# Fitting a minibinder to 8-oxo-dGTP diphosphatase

Our starting design is a helical minibinder of 81 residues. It lays its first two helices against a helix of the target, a bacterial 8-oxo-dGTP diphosphatase, and reaches the neighbouring loops and strand.

Target: MDHHHVAIALISRHGRWLVQQRRAGVPLAGSWEFPGGKVEAGESGATALLREVMEEVGMAVTIDRALPPLTHDYADRRVTLHPFVCTATDAPVACEGQLLRWVTAEELANLEIPAANRALLSHLQAGEGAR

Starting design: EEEDEEEEKEVKKYILLLKELIKYAKNPEEQARVFRRVMKLKSFRNALKNRKRRDRILRELKKEFPGSGFYKIFKELLKEL

In silico complex, binder last:
């Protein structure tokens, strides 16, 4: 079974979290995700996170802390999410032509998000970006 | 003036990225891998095409990371540009 590791950034500002919607080539209608990407061989999750956030949203973030990994089994693969709580002062840029939104945890709960990401909602509701 | 301000912000972003990344690279081999991954970023490679910006990045690297392996790696990668 293939096992994929994906680093994701929980970037907050004024009580809201940065999320992005994949650019349509084949529409994943309404699907939103946190900035991030696959951890490559020989790369740490933190390194993948910092690299992918710069590539996708043009931000140099500071990692405040790592949250516990979340593993989800799909029919043909295992995905482990490596979440990092991050801060940054610069405005994000849609570097890949994606849609960007700042959403509250309540708003995020009402968006279409991948099943693996739903477990993160409890961390967001527990005040990870309450400010 | 506005262009200079924007240029400084752009250079500072890459320096901040490297400062955070180096926390996760404990030896020269890991540092080399980290830097090479940053060099693959399209925006960073485009930034290096401007000689004034490239020189500014080099000055900031020397200032922020004295004695690091980044200079050697940076010089090697510039030969590819």
């Amino acid at each position: 079974m293939d096992h994929h590791h994906v680093a994701i950034a929980l970037i907050s500002r004024h009580g809201r979290w940065l999320v992005q919607q994949r650019r349509a080539g084949v529409p994943l209608a309404g699907s939103w995700e946190f900035p991030g990407g696959k951890v490559e061989a020989g790369e740490s999750g933190a390194t993948a996170l910092l690299r992918e956030v710069m590539e996708e949203v043009g931000m140099a973030v500071t990692i405040d802390r790592a949250l516990p990994p979340l593993t989800h089994d799909y029919a043909d693969r295992r995905v482990t999410l490596h979440p990092f709580v991050c801060t940054a002062t610069d405005a994000p840029v849609a570097c890949e032509g994606q849609l960007l939104r700042w959403v509250t945890a309540e708003e995020l709960a009402n968006l279409e998000i991948p099943a693996a990401n739903r477990a993160l909602l409890s961390h967001l509701q527990a005040g990870e970006g309450a400010r | 003036e506005e262009e200079d301000e924007e240029e400084e912000k752009e250079v500072k972003k890459y320096i901040l990225l490297l400062k955070e990344l180096i926390k996760y690279a404990k030896n020269p081999e890991e540092q080399a891998r980290v830097f090479r991954r940053v060099m693959k970023l399209k925006s960073f490679r485009n930034a290096l095409k401007n000689r004034k910006r490239r020189d500014r990045i080099l000055r900031e690297l020397k200032k922020e990371f004295p004695g690091s392996g980044f200079y050697k790696i940076f010089k090697e990668l510039l030969k590819e540009l």

On binder helix 1, Tyr14, Leu17, Leu21 and Tyr24 cover a largely nonpolar patch made of target Ala46, Thr47, Leu50, Met54 and Ile63. Binder Lys13 and Glu20 hydrogen-bond to the target backbone at Gly58 and Ile63, respectively. From binder helix 2, Arg37 forms salt bridges with target Glu40 and Glu43, while Leu41, in a binder loop, rests on target Met54 and Glu55.

All the structures and shifts in binding we discuss are computed, not measured.

## The patch around target Leu50 and Met54

So if I introduce L17F, does predicted binding go down? No, it goes up sharply. Binder Phe17 lies against target Leu50 and Met54, as the leucine did, and its broader ring probably covers these greasy side chains more fully. This becomes the best design so far, and we build on it.

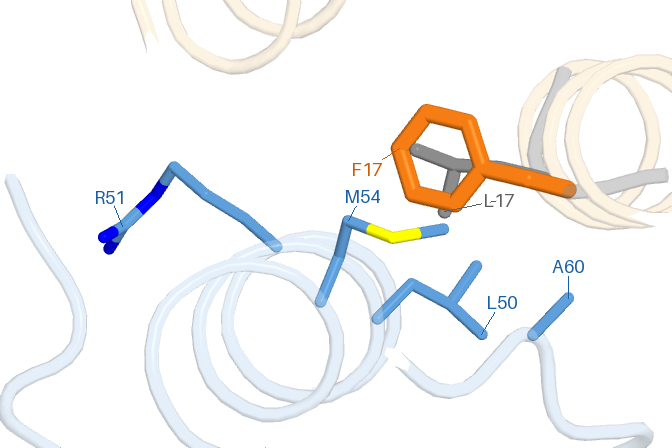
L17F beside target Leu50, Arg51, Met54 and Ala60, with the old side chain gray, the new one orange and the target's residues blue. Dashes in these pictures mark polar contacts in a single prediction; the discussion ignores those that don't recur across predictions.

Can you tell me whether L41I/R53K damages the interface? No, it is predicted to benefit binding. Binder Ile41 keeps target Met54 and Glu55 and adds Arg51, while binder Val34 settles against target Thr47. Position 53, on binder helix 4, has no lasting contact before or after. The isoleucine is the more obvious explanation, but the changes come together, and we carry both forward.

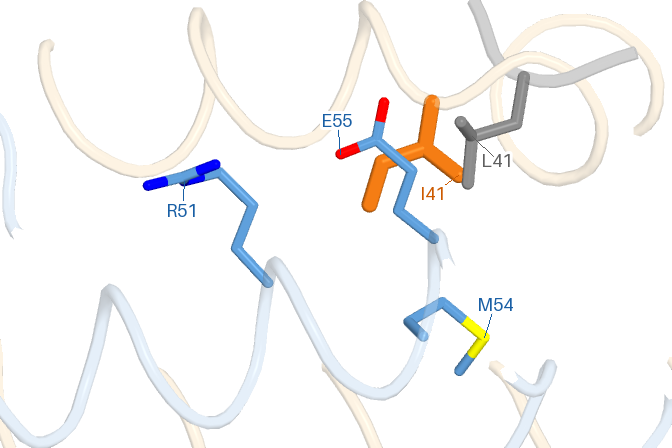
L41I with target Arg51, Met54 and Glu55.

True or false: Y24H would outperform the best design so far. False, the two are predicted to tie. Binder His24 still meets target Ala46 and Ile63, though it loses Leu50. A smaller ring seems sufficient here, but with nothing gained, the tyrosine stays.

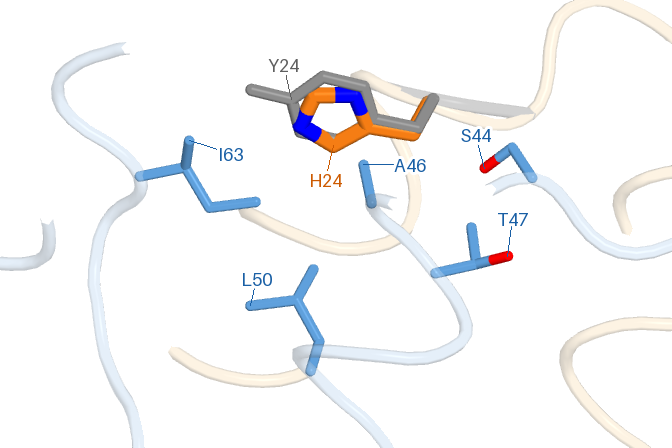
Y24H among target Ala46, Thr47, Leu50 and Ile63.

Could L16I/I41R weaken the interaction? Unlikely; it is expected to stay similar. On binder helix 1, Ile16 sits against target Ala60, which the leucine only grazed. Binder Arg41 gives up target Arg51 and Glu55 but hydrogen-bonds to the backbone of Met54. Gains and losses may cancel, and neither change is kept.

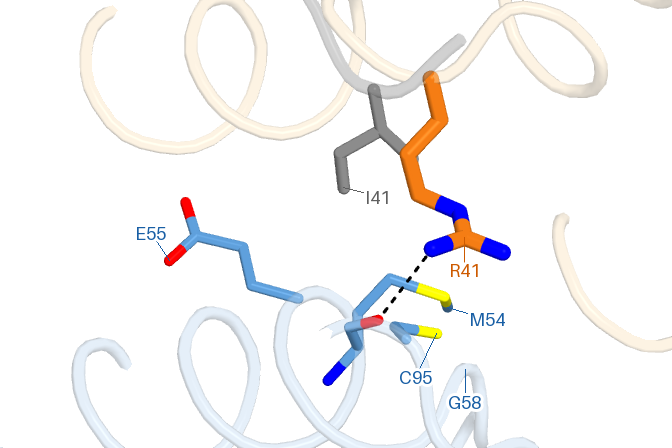
I41R near target Met54, Glu55 and Gly58, with the old binder laid onto the new pose.

## The target helix and its flanking loops

Which better describes K13F/R37A: a stronger binder than the best design so far, or a weaker one? A far weaker one, by prediction. Binder Phe13 touches target Ala60 and Asp90 but lacks the lysine's contact with Met54 and its hydrogen bond to Gly58. Binder Ala37 loses the arginine's bond to the backbone of target Ala41 and its contact with Glu43, and hardly reaches Arg51. Hydrogen bonds vanish at both ends of the target helix, and we cannot say which change costs more.

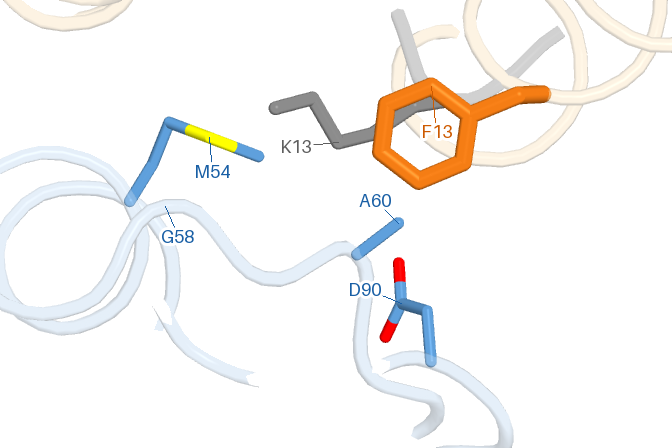
K13F with target Met54, Gly58, Ala60 and Asp90.

If I now introduce L16W/L21R, does predicted binding go down? Yes, it drops steeply. Beforehand, binder Leu21 nestles against target Thr47 and Leu50, and binder Leu16 skims target Ala60. This candidate cannot be placed reliably, so we have no new contacts to read. A charge on the nonpolar patch is a plausible problem, though the bulky tryptophan could also interfere.

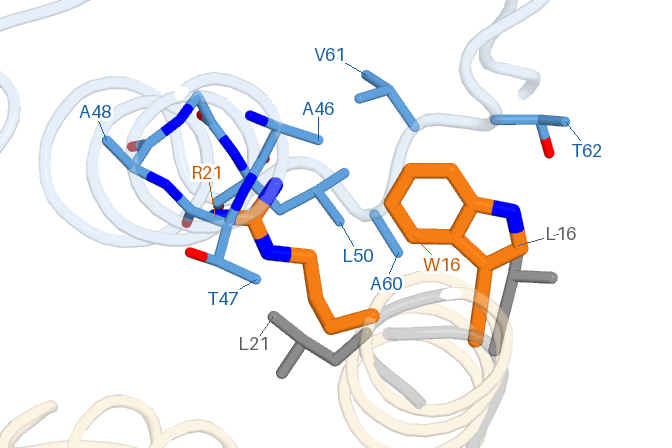
L16W/L21R laid onto the earlier design's pose, near target Thr47, Leu50 and Ala60.

Would you say Y14R/R33E damages the interface? Yes, binding is predicted to suffer. Binder Tyr14 leans on target Met54, and binder Arg33, on helix 2, hydrogen-bonds to the backbone of target Gly42. Neither replacement holds a steady contact. Uncovering the methionine may matter, as may putting a glutamate near an already acidic target loop.

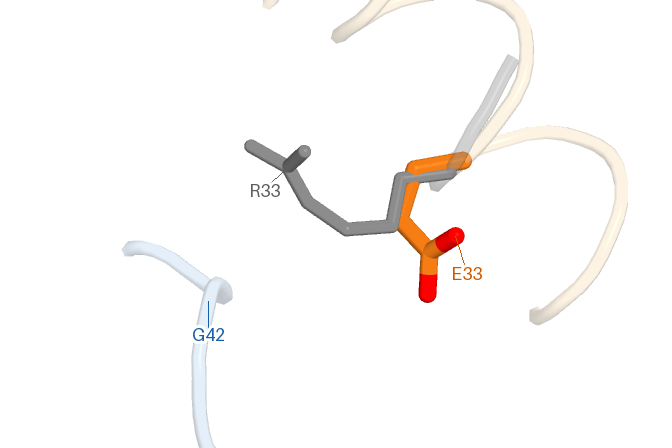
R33E beside target Gly42.

True or false: V34H would beat the best design so far. False, the prediction is a draw. On binder helix 2, histidine touches target Thr47 as valine does, which suggests room for a larger, more polar side chain. Binder Arg37 also gains salt bridges to target Glu40 and Glu43, with no evident net benefit. We keep the valine.

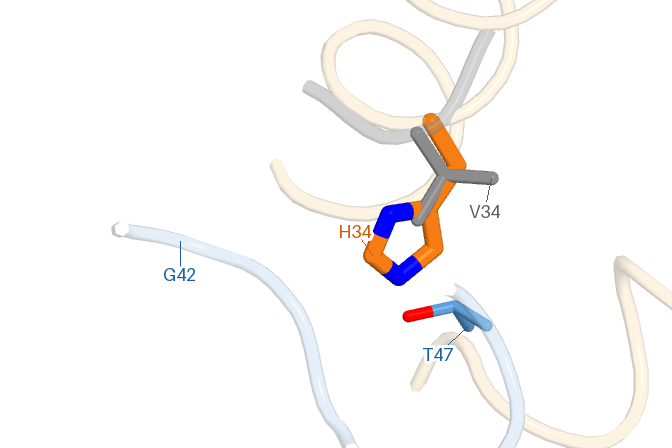
V34H with target Gly42 and Thr47.

## Along the face of binder helix 1

Could Y14Q/E20W weaken the interaction? Yes, it is expected to. Binder Gln14 loses the tyrosine's hold on target Met54. Binder Trp20 still lies against target Leu50 and Thr62, but without the glutamate's hydrogen bond to Ile63. Either loss could contribute, and this candidate cannot separate them.

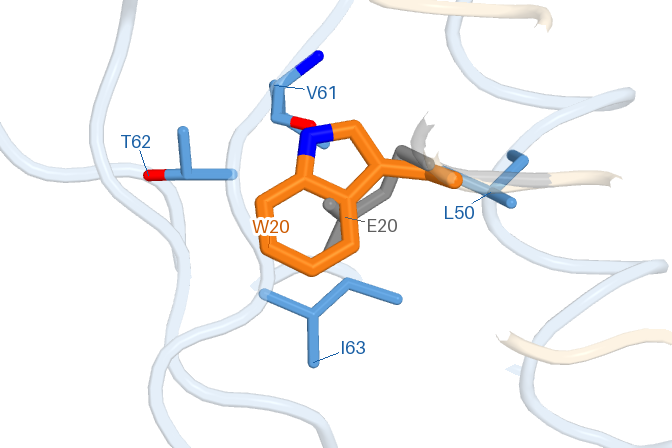
E20W beside target Leu50, Thr62 and Ile63.

Is Y14E/F17L a stronger binder than the best design so far, or a weaker one? It is predicted to be much weaker. Both binder rings cover target Met54, and the phenylalanine also meets Leu50 and Arg51. With the rings gone, no trustworthy pose emerges. We already know that leucine is the poorer choice at binder position 17, and a charged Glu14 may compound the loss.

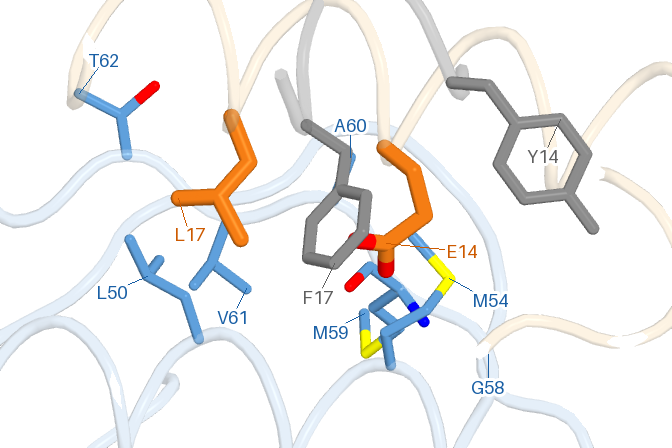
Y14E/F17L laid onto the earlier design's pose, near target Leu50, Met54 and Gly58.

So if I introduce Y24L/R37V, does modelled binding fall? Yes, a long way. Binder Leu24 touches target Ala46 and Thr47 but misses Leu50 and Ile63. Binder Val37 keeps target Arg51 while losing Glu43 and the hydrogen bond to Ala41. Binder Glu20 and Arg33 also lose their bonds to the target backbone. This is another large drop involving binder Arg37, which suggests its long polar reach matters, although each time a second change shares the blame.

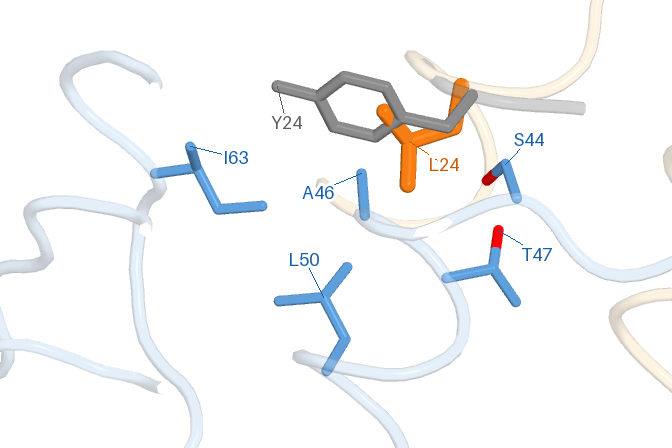
Y24L among target Ala46, Thr47, Leu50 and Ile63.

Can you tell me whether K9L/L21N harms the interface? Yes, binding is expected to weaken. Binder position 9 makes no stable contact with either side chain. Binder Asn21 retains target Leu50 but loses Thr47, so the likelier cause is a short polar amide taking over from a well-seated leucine.

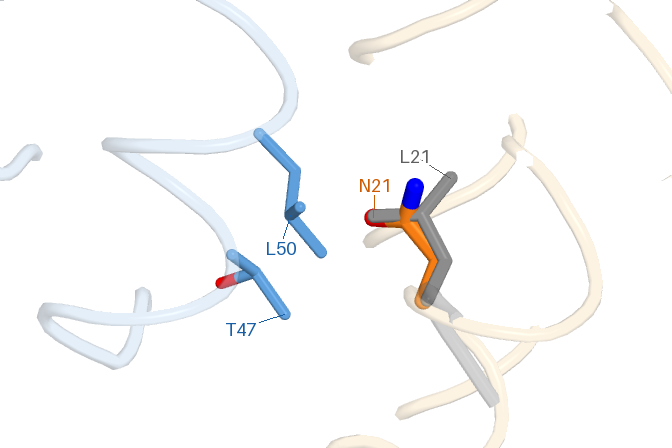
L21N with target Thr47 and Leu50.

True or false: K13L/F17L would outperform the best design so far. False, it is predicted to fall far short. Its placement is too uncertain to give contacts. Chemically, binder Leu13 cannot offer the lysine's side-chain hydrogen bond to target Gly58, and binder Leu17 again removes the ring from target Leu50 and Met54.

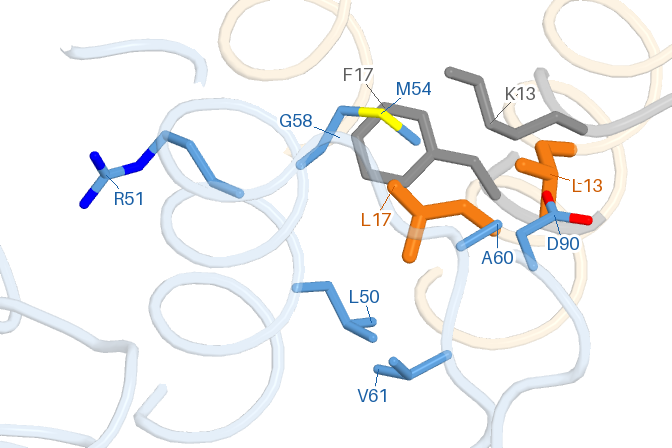
K13L/F17L laid onto the earlier design's pose, near target Leu50, Met54, Gly58 and Asp90.

Could Y14W/F17Y weaken the interaction? Yes, the computed binding is weaker. Binder Trp14 stays on target Met54. Binder Tyr17 keeps target Leu50 and Met54, trades Arg51 for Ala60, and adds a hydrogen bond to the Leu50 backbone. These contacts do not explain the decline; perhaps burying the hydroxyl or fitting the larger ring carries a cost.

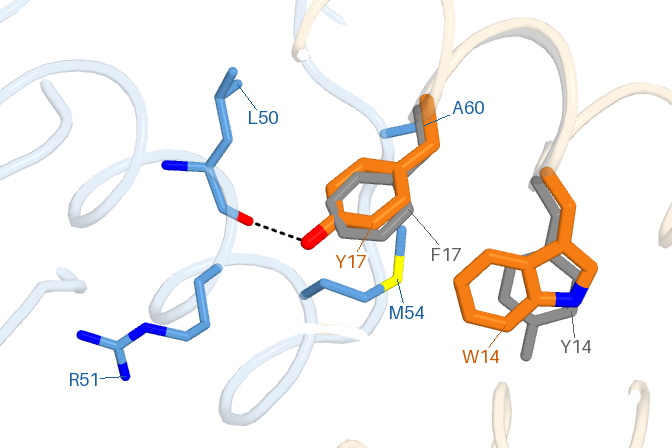
Y14W/F17Y beside target Leu50, Arg51, Met54 and Ala60.

## The rim at target Ile63 and Gly42

Which better describes E20L: stronger than the best design so far, or weaker? Neither; it is predicted to bind about equally. Binder Leu20 keeps target Leu50 but loses Thr62 and the bond to Ile63. Binder Tyr24 now hydrogen-bonds to the backbone of that same isoleucine, which may compensate. The glutamate stays.

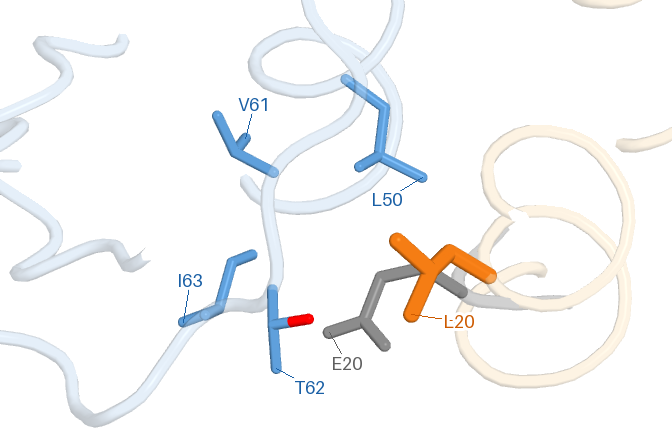
E20L with target Leu50, Thr62 and Ile63.

And if I introduce R33I/Y71L, does predicted binding go down? No, it goes up. Binder Ile33 rests against target Gly42 without the arginine's hydrogen bond, and position 71, on binder helix 5, has no persistent target contact either way. Meanwhile, binder Arg37 gains a salt bridge with target Glu43, and binder Lys13 reaches target Asp90. The benefit may be indirect, through how the helices settle, and neither change can claim it alone. We keep both.

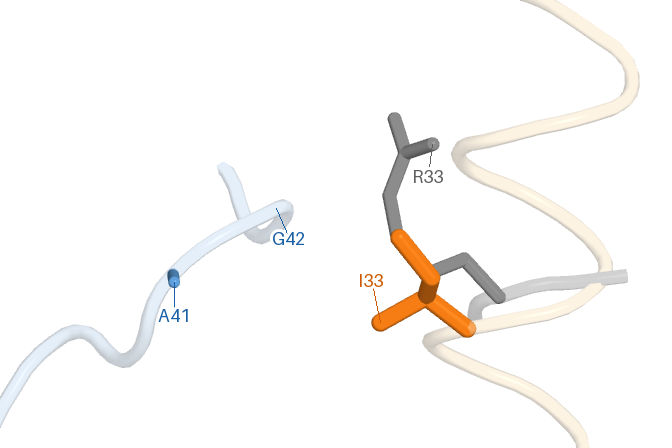
R33I beside target Ala41 and Gly42.

## The whole interface

The best design overall carries L17F/R33I/L41I/R53K/Y71L. It is predicted to bind far better than the start, and its interface is modelled with confidence.

Final design: EEEDEEEEKEVKKYILFLKELIKYAKNPEEQAIVFRRVMKIKSFRNALKNRKKRDRILRELKKEFPGSGFLKIFKELLKEL

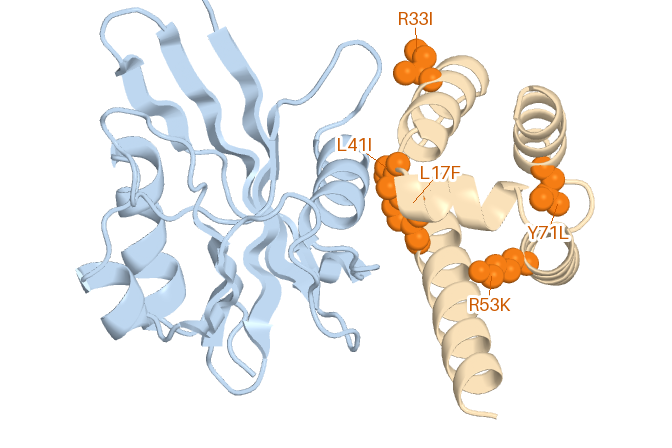
The final complex, with the target pale blue, the binder pale orange and the side chains that differ from the start as orange spheres.

So what does this target want? The predictions favor nonpolar cover over target Leu50 and Met54. Phenylalanine at binder position 17 has the clearest support, since it brings a large gain alone. Paired changes suggest keeping binder Tyr14 and Leu21 on either side of it, along with the long hydrogen-bond donors Lys13 and Arg37, which reach the target's loops. Isoleucines at binder positions 33 and 41 also suit the site, though each arrives with a companion change.

There is latitude elsewhere on the binder: position 20 accepts leucine, and positions 24 and 34 accept histidine, without predicted gain. The candidates that fare worse put charged or amide side chains at 14 or 21, shorten Arg37, make 13 nonpolar, or replace Phe17. Those are the moves the predictions would have you avoid.